# Editing a minibinder against Cas5

Cas5, also called CasD, is a subunit of the type I-E CRISPR surveillance complex. The target here came from Streptomycetaceae.

Target sequence: MHTVLLRLSAPMQSWGTTSQWEERATTVRPTKSGVIGIVANALGYQLDDDLSALATLQFAVRADRPGRTAVDHQTAGGGHPAPATRIPSAYGAPRNLEPDPAGTLQANETATGRTTVLIIKQYVADAAFLAGLSTPDKDLAEEIAAALTRPARPLYLGRRSCPPAHPIYHSTTHLPPETWPEQIALLAEASDPHPQVWTETPPGPGTIASPEQVPTTFQERDHRLLHLELRRVRPATPQPPGGAA

The binder was a helical protein of 70 residues.

Starting sequence: HFGLIEHWEKIVNYFKQMIKESKDPKEKKLLKEEFEEEKEDIKFVYEYVKDKFSEEEKERAKELFEKMDN

Predicted structure:
């Protein structure tokens, strides 16, 4: 097993699991689609490239610093179609791997005949996550690690406005998603010594179904639900030179 | 913080270049609409985090905002 670990740490991040009319999902965290989007951008994928091979990676994420929710209420104008038909961005990490802005409360035409859309954009402030993508394919894991180190395009955390504060590539480990969340030391910026972990798993007792859909291209999603196991772990603290813990 | 402005500058430069080089009027219109949304997102994040910026960084951000608006 090979796991590529991504350090998702920034002043602001934007990850959406909120679907159309049920805005304000329980916890803002990196989504599998969002992390796959980072990898696809690092690899230089085009809008219509097939992402299904990346979608087979097993996802896990650990919230070393859970942060705080921040919300932006915006008007999206300029002739955009209704949110269900919105054209994703082609440059940088594409918005089509982000949640549909289904939090749109109202669409209005402007005096110019353009459709104006009210959008609620959810952010998490002051957060840090360690995300993992796991595969038995060593060559794929090495390709992803190399791409995250020297990305083809600028990388960002959900929205282009949210660049990372640190290099996104953390490390590659042989540890599986059941094991690496406990064994990999906390991030230096961690605020939770007992962090929450979400691990992709087959459906079962005590699992949750996430509404996040797995992408097949930047513009298309597989309609299968993502199933996650929730747990807390107690990783080792990092060993900083100043003895902080 | 220190890389935020530099990252935003790179994104703005990509959009301006892609809009300039696009030969398809439909594609160009879509790029312009996307760029307007990106500008609003960048401004929101800046307003949220600007207290951590030095005066020099704030001035560089203002120059970027002027460049975004042409």
């Amino acid at each position: 097993m090979h796991t590529v670990l991504l350090r998702l740490s920034a002043p602001m991040q934007s990850w959406g699991t909120t679907s159309q009319w049920e805005e304000r999902a329980t916890t803002v965290r990196p989504t599998k689609s969002g992390v796959i989007g980072i990898v696809a951008n690092a690899l230089g994928y085009q809008l219509d490239d097939d992402l299904s091979a990346l979608a087979t990676l097993q996802f896990a994420v650990r919230a070393d610093r859970p942060g705080r929710t921040a919300v932006d209420h915006q008007t999206a104008g300029g002739g955009h179609p209704a949110p269900a038909t919105r054209i994703p961005s082609a440059y940088g990490a594409p918005r089509n791997l982000e949640p549909d802005p289904a939090g749109t409360l109202q669409a209005n035409e402007t005096a110019t005949g353009r459709t104006t859309v009210l959008i609620i954009k959810q952010y998490v402030a002051d957060a840090a996550f360690l995300a993992g993508l796991s595969t038995p394919d060593k060559d794929l894991a090495e390709e992803i690690a190399a791409a995250l180190t020297r990305p083809a395009r600028p990388l960002y955390l959900g929205r282009r406005s949210c660049p990372p504060a640190h290099p996104i590539y953390h490390s590659t480990t042989h540890l599986p998603p059941e094991t690496w969340p406990e064994q990999i030391a906390l991030l230096a910026e961690a605020s939770d010594p007992h962090p929450q972990v979400w691990t992709e798993t087959p459906p079962g007792p005590g699992t949750i179904a996430s509404p996040e859909q797995v992408p097949t291209t930047f513009q298309e999603r597989d309609h299968r639900l993502l199933h996650l196991e929730l747990r807390r772990v107690r990783p080792a603290t990092p060993q900083p030179p100043g003895g902080a813990a | 913080h220190f890389g935020l402005i530099e990252h935003w500058e790179k994104i703005v430069n990509y959009f301006k270049q892609m809009i300039k080089e696009s030969k398809d009027p439909k594609e160009k219109k879509l790029l312009k609409e996307e760029f307007e949304e990106e500008k609003e997102d960048i401004k929101f994040v800046y307003e949220y985090v600007k207290d951590k910026f030095s005066e020099e960084e704030k001035e560089r951000a203002k120059e970027l905002f002027e460049k975004m608006d042409n």

The target's site combined strands carrying A70, V71, D72, Q74, K121 and Y123 with loops carrying M12, R95 and the stretch from R159 to P163.

Structures and effects all came from computational prediction, with nothing measured. Each step edited the baseline, the best design so far, and was compared with it.

## Step 1: W8V + K10R + E34L + F44P

Binder W8 hydrogen-bonded to the target's S161 backbone, E34 paired with target R95 and R160, and F44 lay against target M12, V71, D72 and Y123. K10 had no steady partner.

The set severely impaired predicted binding, leaving no reliable pose. Proline probably disrupted helix 2, though any of the edits could have contributed.

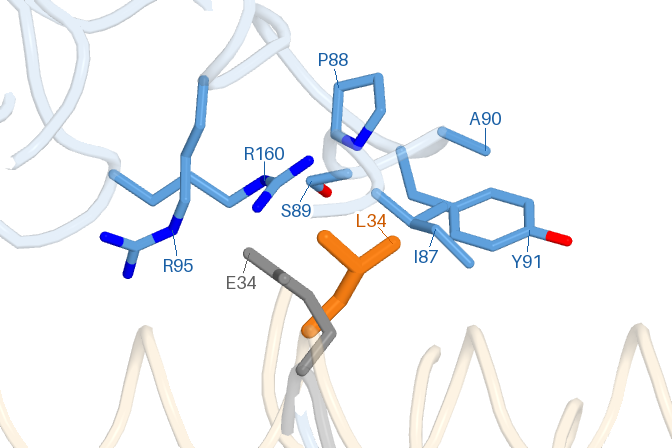
E34L near target R95 and R160, overlaid on the earlier pose, with the old side chain gray, the new one orange and target residues blue. Each close-up shows one of several predicted models, with close polar atoms joined by dashes; the text goes by what most predictions agree on, which may be fewer bonds.

## Step 2: L4K + K10F

Binder L4 rested on target P163, while K10 had no regular contact.

For this binder, the pair greatly hindered modelled binding, and no convincing pose emerged. Lysine may have suited the nonpolar proline surface poorly, but K10F could also have been responsible.

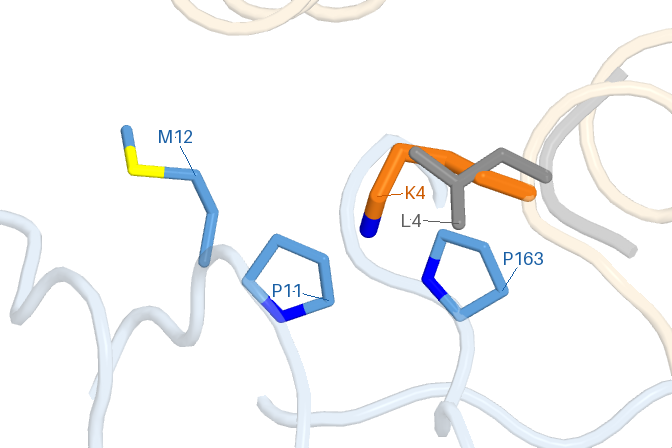
L4K overlaid on the earlier pose, near target P11, M12 and P163.

## Step 3: E34R

Binder E34 formed salt bridges with target R95 and R160.

With E34R, predicted recognition continued essentially unaltered. R34 sat near the like-charged target R160, and binder E38 came near target E98. Tolerance of a charge reversal suggested that those bridges were dispensable.

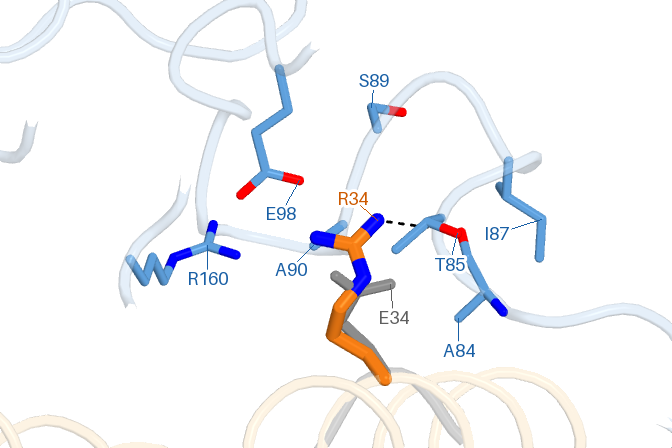
E34R with target S89, E98 and R160.

## Step 4: E38K + D41N

Binder E38 bridged to target R95 and R160. D41 bridged to target K121 and R159 and hydrogen-bonded to Q74, despite lying near the acidic D72.

Introducing both edits sharply lowered computed binding, and the pose became uncertain. This basic patch probably needed at least one of the two acids.

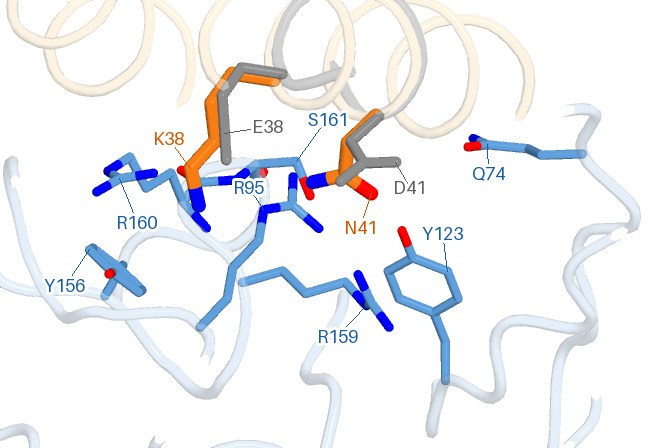
E38K + D41N overlaid on the earlier pose, near target Q74, R95, R159 and R160.

## Step 5: E27V + E38Q + F44H + Y48M

Binder E27 had no steady partner, E38 paired with target arginines, and F44 covered the patch around target M12. Y48 touched target M12, A70 and A125 and hydrogen-bonded to R68.

So edited, the binder was expected to bind far less strongly, with no dependable pose. Losing an acid and two large rings together was a plausible cause.

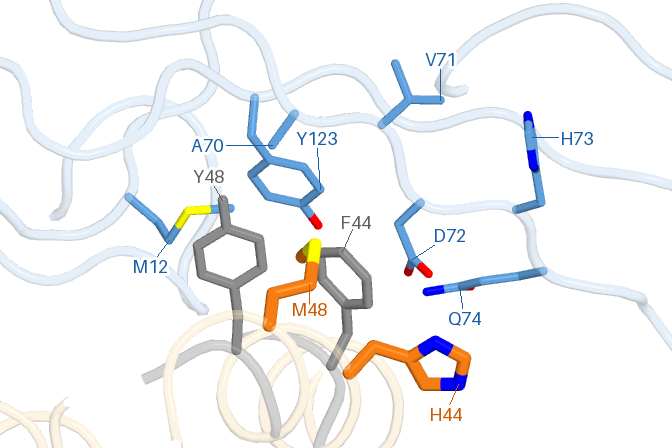
F44H + Y48M with target M12, A70 and Y123.

## Step 6: E40R + E47D

Binder E40 only grazed target Q74, and E47 made no lasting contact.

All told, this variant bound more strongly in the prediction and became the baseline. R40 lay against target Q74, binder D41 settled against target K121, and D47 stayed unengaged. Arginine's reach may have helped, though neither edit was tested alone.

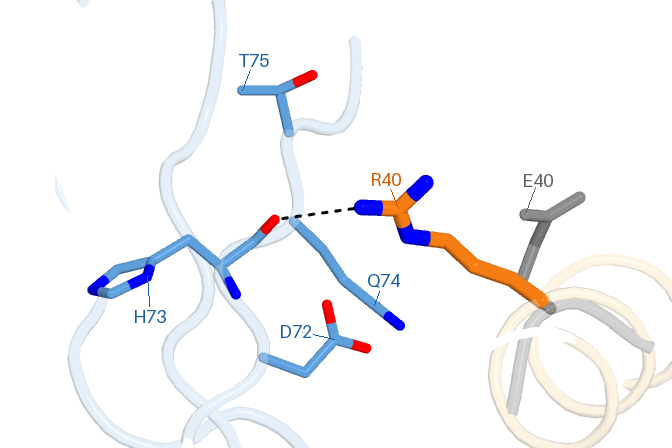
E40R with target D72, Q74 and T75.

## Step 7: K10E + E37Y + I42L + V45A

In the new baseline, binder K10 touched target Y91, E37 bridged to target R95 and K121, I42 met target S161, and V45 met target M12 and Y123.

The combination impaired predicted binding. E10 lost contact, Y37 moved to target P83, L42 kept S161, and A45 merely brushed S161. Alanine may have been too small to cover target M12.

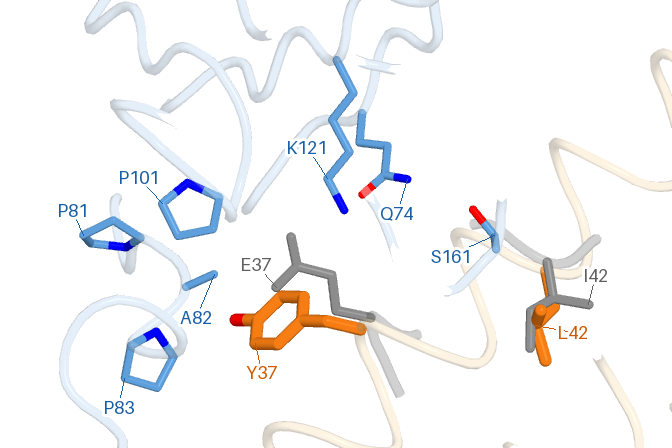
E37Y + I42L with target P83, K121 and S161.

## Step 8: E27F + E34M + E37D + D41E

Binder E27 touched target I87 and E34 paired with target R160. E37 and D41 shared target K121, and D41 also bonded to Q74.

These edits badly hindered modelled binding. F27 found no partner, M34 met target I87, and D37 kept K121. E41 retained its salt bridges but lost target Q74, while binder W8 and V45 also shed contacts. Side-chain length at 41 may have mattered as well as charge.

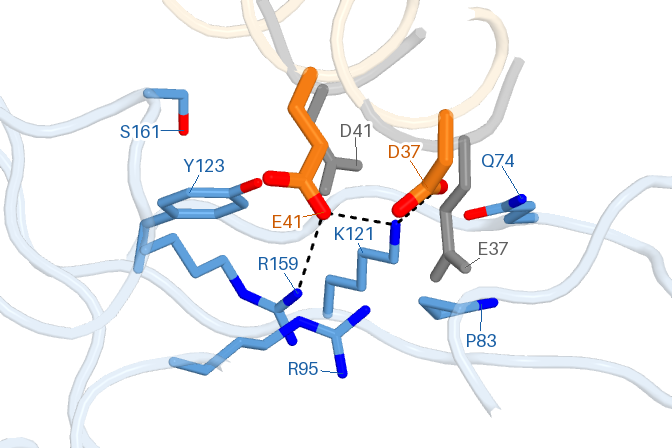
E37D + D41E with target Q74, K121 and R159.

## Step 9: E37A

Binder E37 formed salt bridges with target R95 and K121.

After E37A, computed recognition stayed about the same. Alanine had no steady contact, and binder V45 slipped off target Y123. The bridges evidently added little, perhaps because binder D41 also paired with target K121.

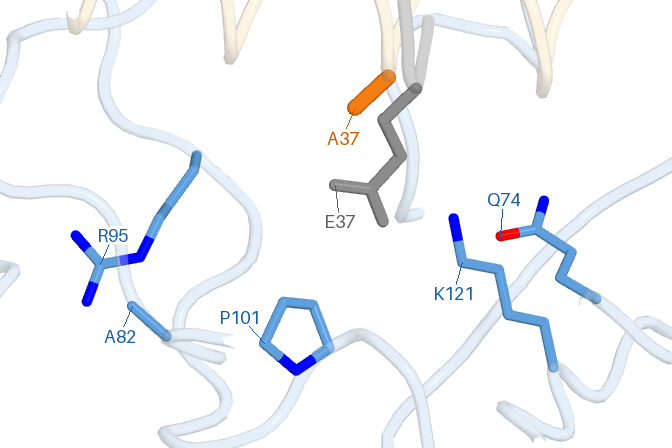
E37A with target R95 and K121.

## Step 10: E38D

Binder E38 lay along target R160 and bridged to both it and R95.

Introducing E38D raised predicted binding, and the edit joined the baseline. D38 kept only R160. Binder R40 and Y48 gained hydrogen bonds to target Q74 and R68, while binder E37 and D41 lost bridges to target R95 and R159. The shorter acid may have let helix 2 seat better.

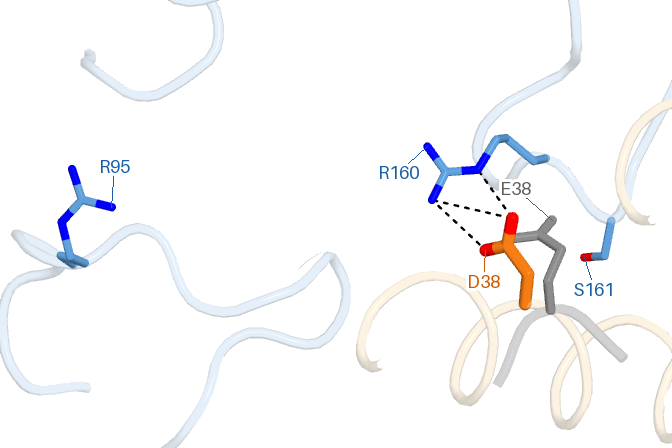
E38D with target R95, R160 and S161.

## Step 11: F15W + E34D + I42V + F44L

Binder F15 brushed target R160, E34 paired with it, I42 touched target S161, and F44 spanned the M12 patch.

The edited binder was predicted to bind much less strongly, in a shifted pose. W15 met target R160, D34 switched to R86, and V42 kept S161. L44 retained only target D72, suggesting that leucine could not replace the ring.

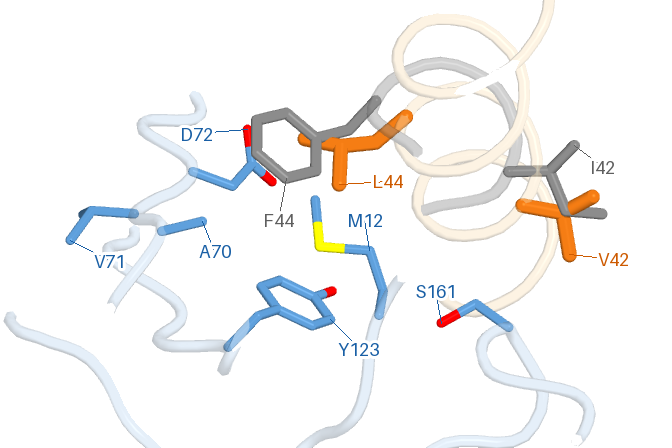
I42V + F44L with target M12, D72, Y123 and S161.

## Step 12: L4S + H7F + I11H + E37A

Binder L4 touched target P11 and P163, and H7 touched P163 and bonded to the R160 backbone. I11 rested on target R160, and E37 paired with target K121.

Overall, the variant bound no differently in the model, although its pose moved. S4 grazed target P163 and A37 was free. F7 lay against target P154, Y156 and P163, while H11 kept R160 and hydrogen-bonded to Y91. These gains may have offset the losses.

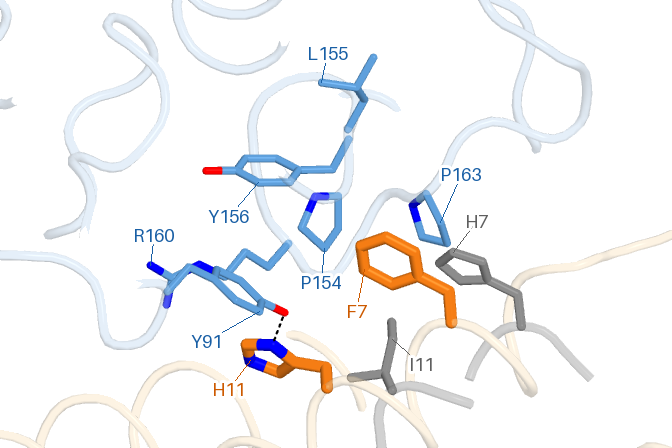
H7F + I11H with target Y91, Y156, R160 and P163.

## Step 13: E34W + E37W + F44H + V45N

Binder E34 and E37 paired with target R160 and K121, respectively, while F44 and V45 both covered target M12.

The set heavily impaired computed binding and gave no trustworthy pose. Polar groups probably suited M12 poorly, and the bulky tryptophans may have compounded this.

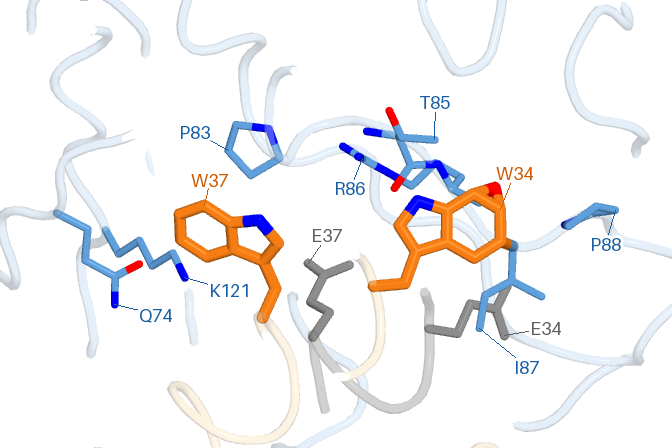
E34W + E37W with target P83, I87 and K121.

## Step 14: K10N + I11L + M18K + K67Y

Binder I11 leaned on target R160. K10, M18 and K67 had no steady partners.

Together, the edits helped predicted binding and were carried forward. L11 stayed on R160, and the others remained unengaged. Binder V49 gained target P11, while E34 lost its bridge to target R160. The contacts did not clearly explain the improvement.

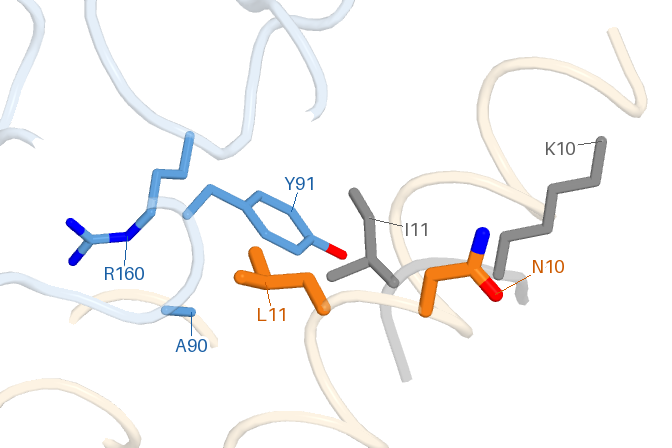
K10N + I11L with target A90, Y91 and R160.

## Step 15: L11V + E37A + D38S + V45I

Binder L11 and D38 both lay against target R160, D38 through a salt bridge. E37 paired with target K121, and V45 touched target M12.

With these edits, modelled recognition deteriorated sharply. V11 kept target R160, A37 grazed K121, and S38 grazed S161. I45 reached target M12, Y123 and S161, but binder V49 lost target P11. Removing the acid at 38 was a likely cause, even though binder E34 regained target R160.

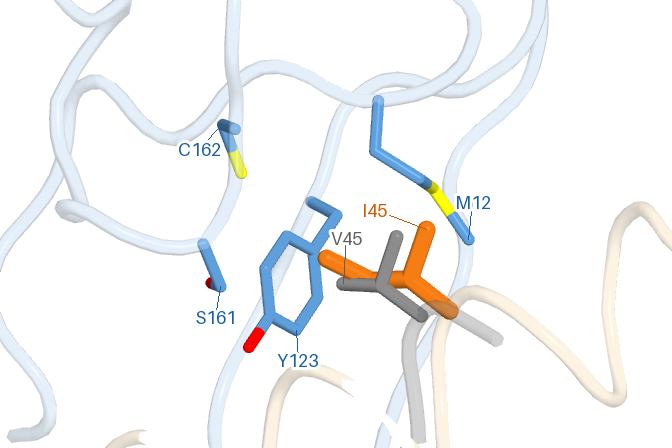
V45I with target M12, Y123 and S161.

## Step 16: F15L + F44L

Binder F15 skimmed target R160, and F44 contacted target M12, V71, D72 and Y123.

Introducing the pair lowered predicted binding substantially. L15 lost contact, and L44 held target D72 and Y123 but not M12 or V71. Given F15's marginal contact, the missing ring at 44 was the likelier culprit.

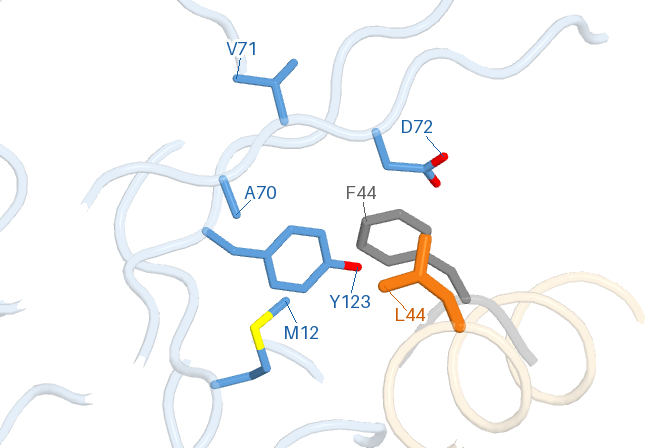
F44L with target M12, V71, D72 and Y123.

## Step 17: F44Y

Binder F44 again sat against target M12, V71, D72 and Y123.

With tyrosine there, the binder was expected to bind about as strongly, so the baseline stood. Y44 kept those partners and added a hydrogen bond to the target's V71 backbone. The ring apparently mattered more than the hydroxyl.

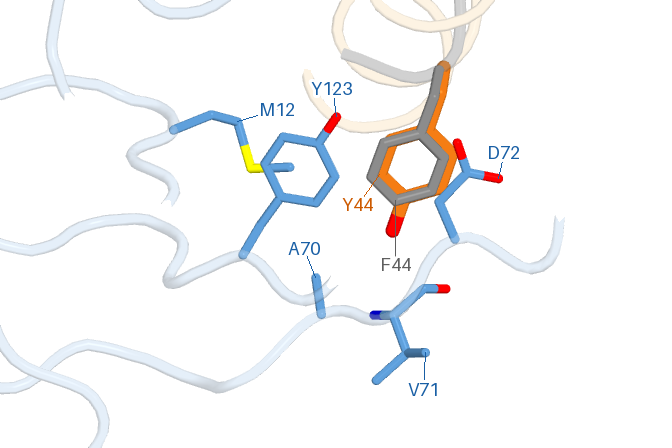
F44Y with target M12, V71, D72 and Y123.

## The final design

The best design came from step 14 and carried K10N + I11L + M18K + E38D + E40R + E47D + K67Y. Its predicted binding was far better than the starting design's, with a confidently modelled interface.

Final sequence: HFGLIEHWENLVNYFKQKIKESKDPKEKKLLKEEFEEDKRDIKFVYDYVKDKFSEEEKERAKELFEYMDN

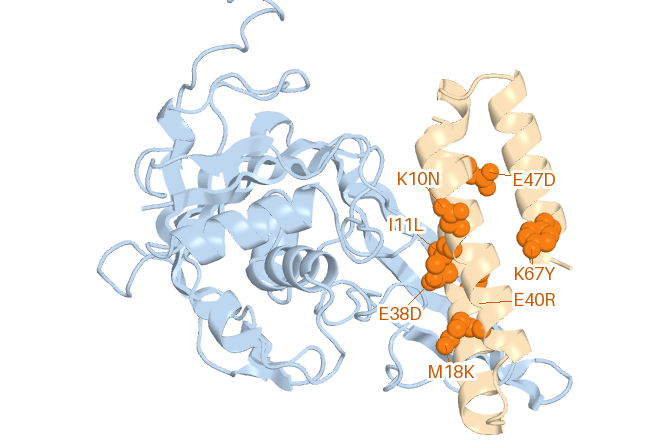
The final complex, with the target pale blue, the binder pale orange and side chains changed from the start as orange spheres.

## What this target wants

The predictions favored a binder whose second helix covered both the nonpolar patch around target M12 and the neighboring basic residues. Binder position 44 suited phenylalanine or tyrosine, supported by V45 and Y48 on target M12. Aspartate was favored over glutamate at 38, facing target R160. The best design also kept D41 against target K121 and Q74, with R40 on Q74.

On helix 1, binder L4, H7, W8 and L11 held the target's R160 to P163 loop, although 4, 7 and 11 tolerated a joint replacement. Binder positions 34 and 37 could each give up their salt bridges at little predicted cost.

The predictions argued against proline, histidine or leucine at binder position 44, removing the acid at 38, and replacing D41 or V45. Those warnings all came from combined edits, so each one's individual cost remained uncertain.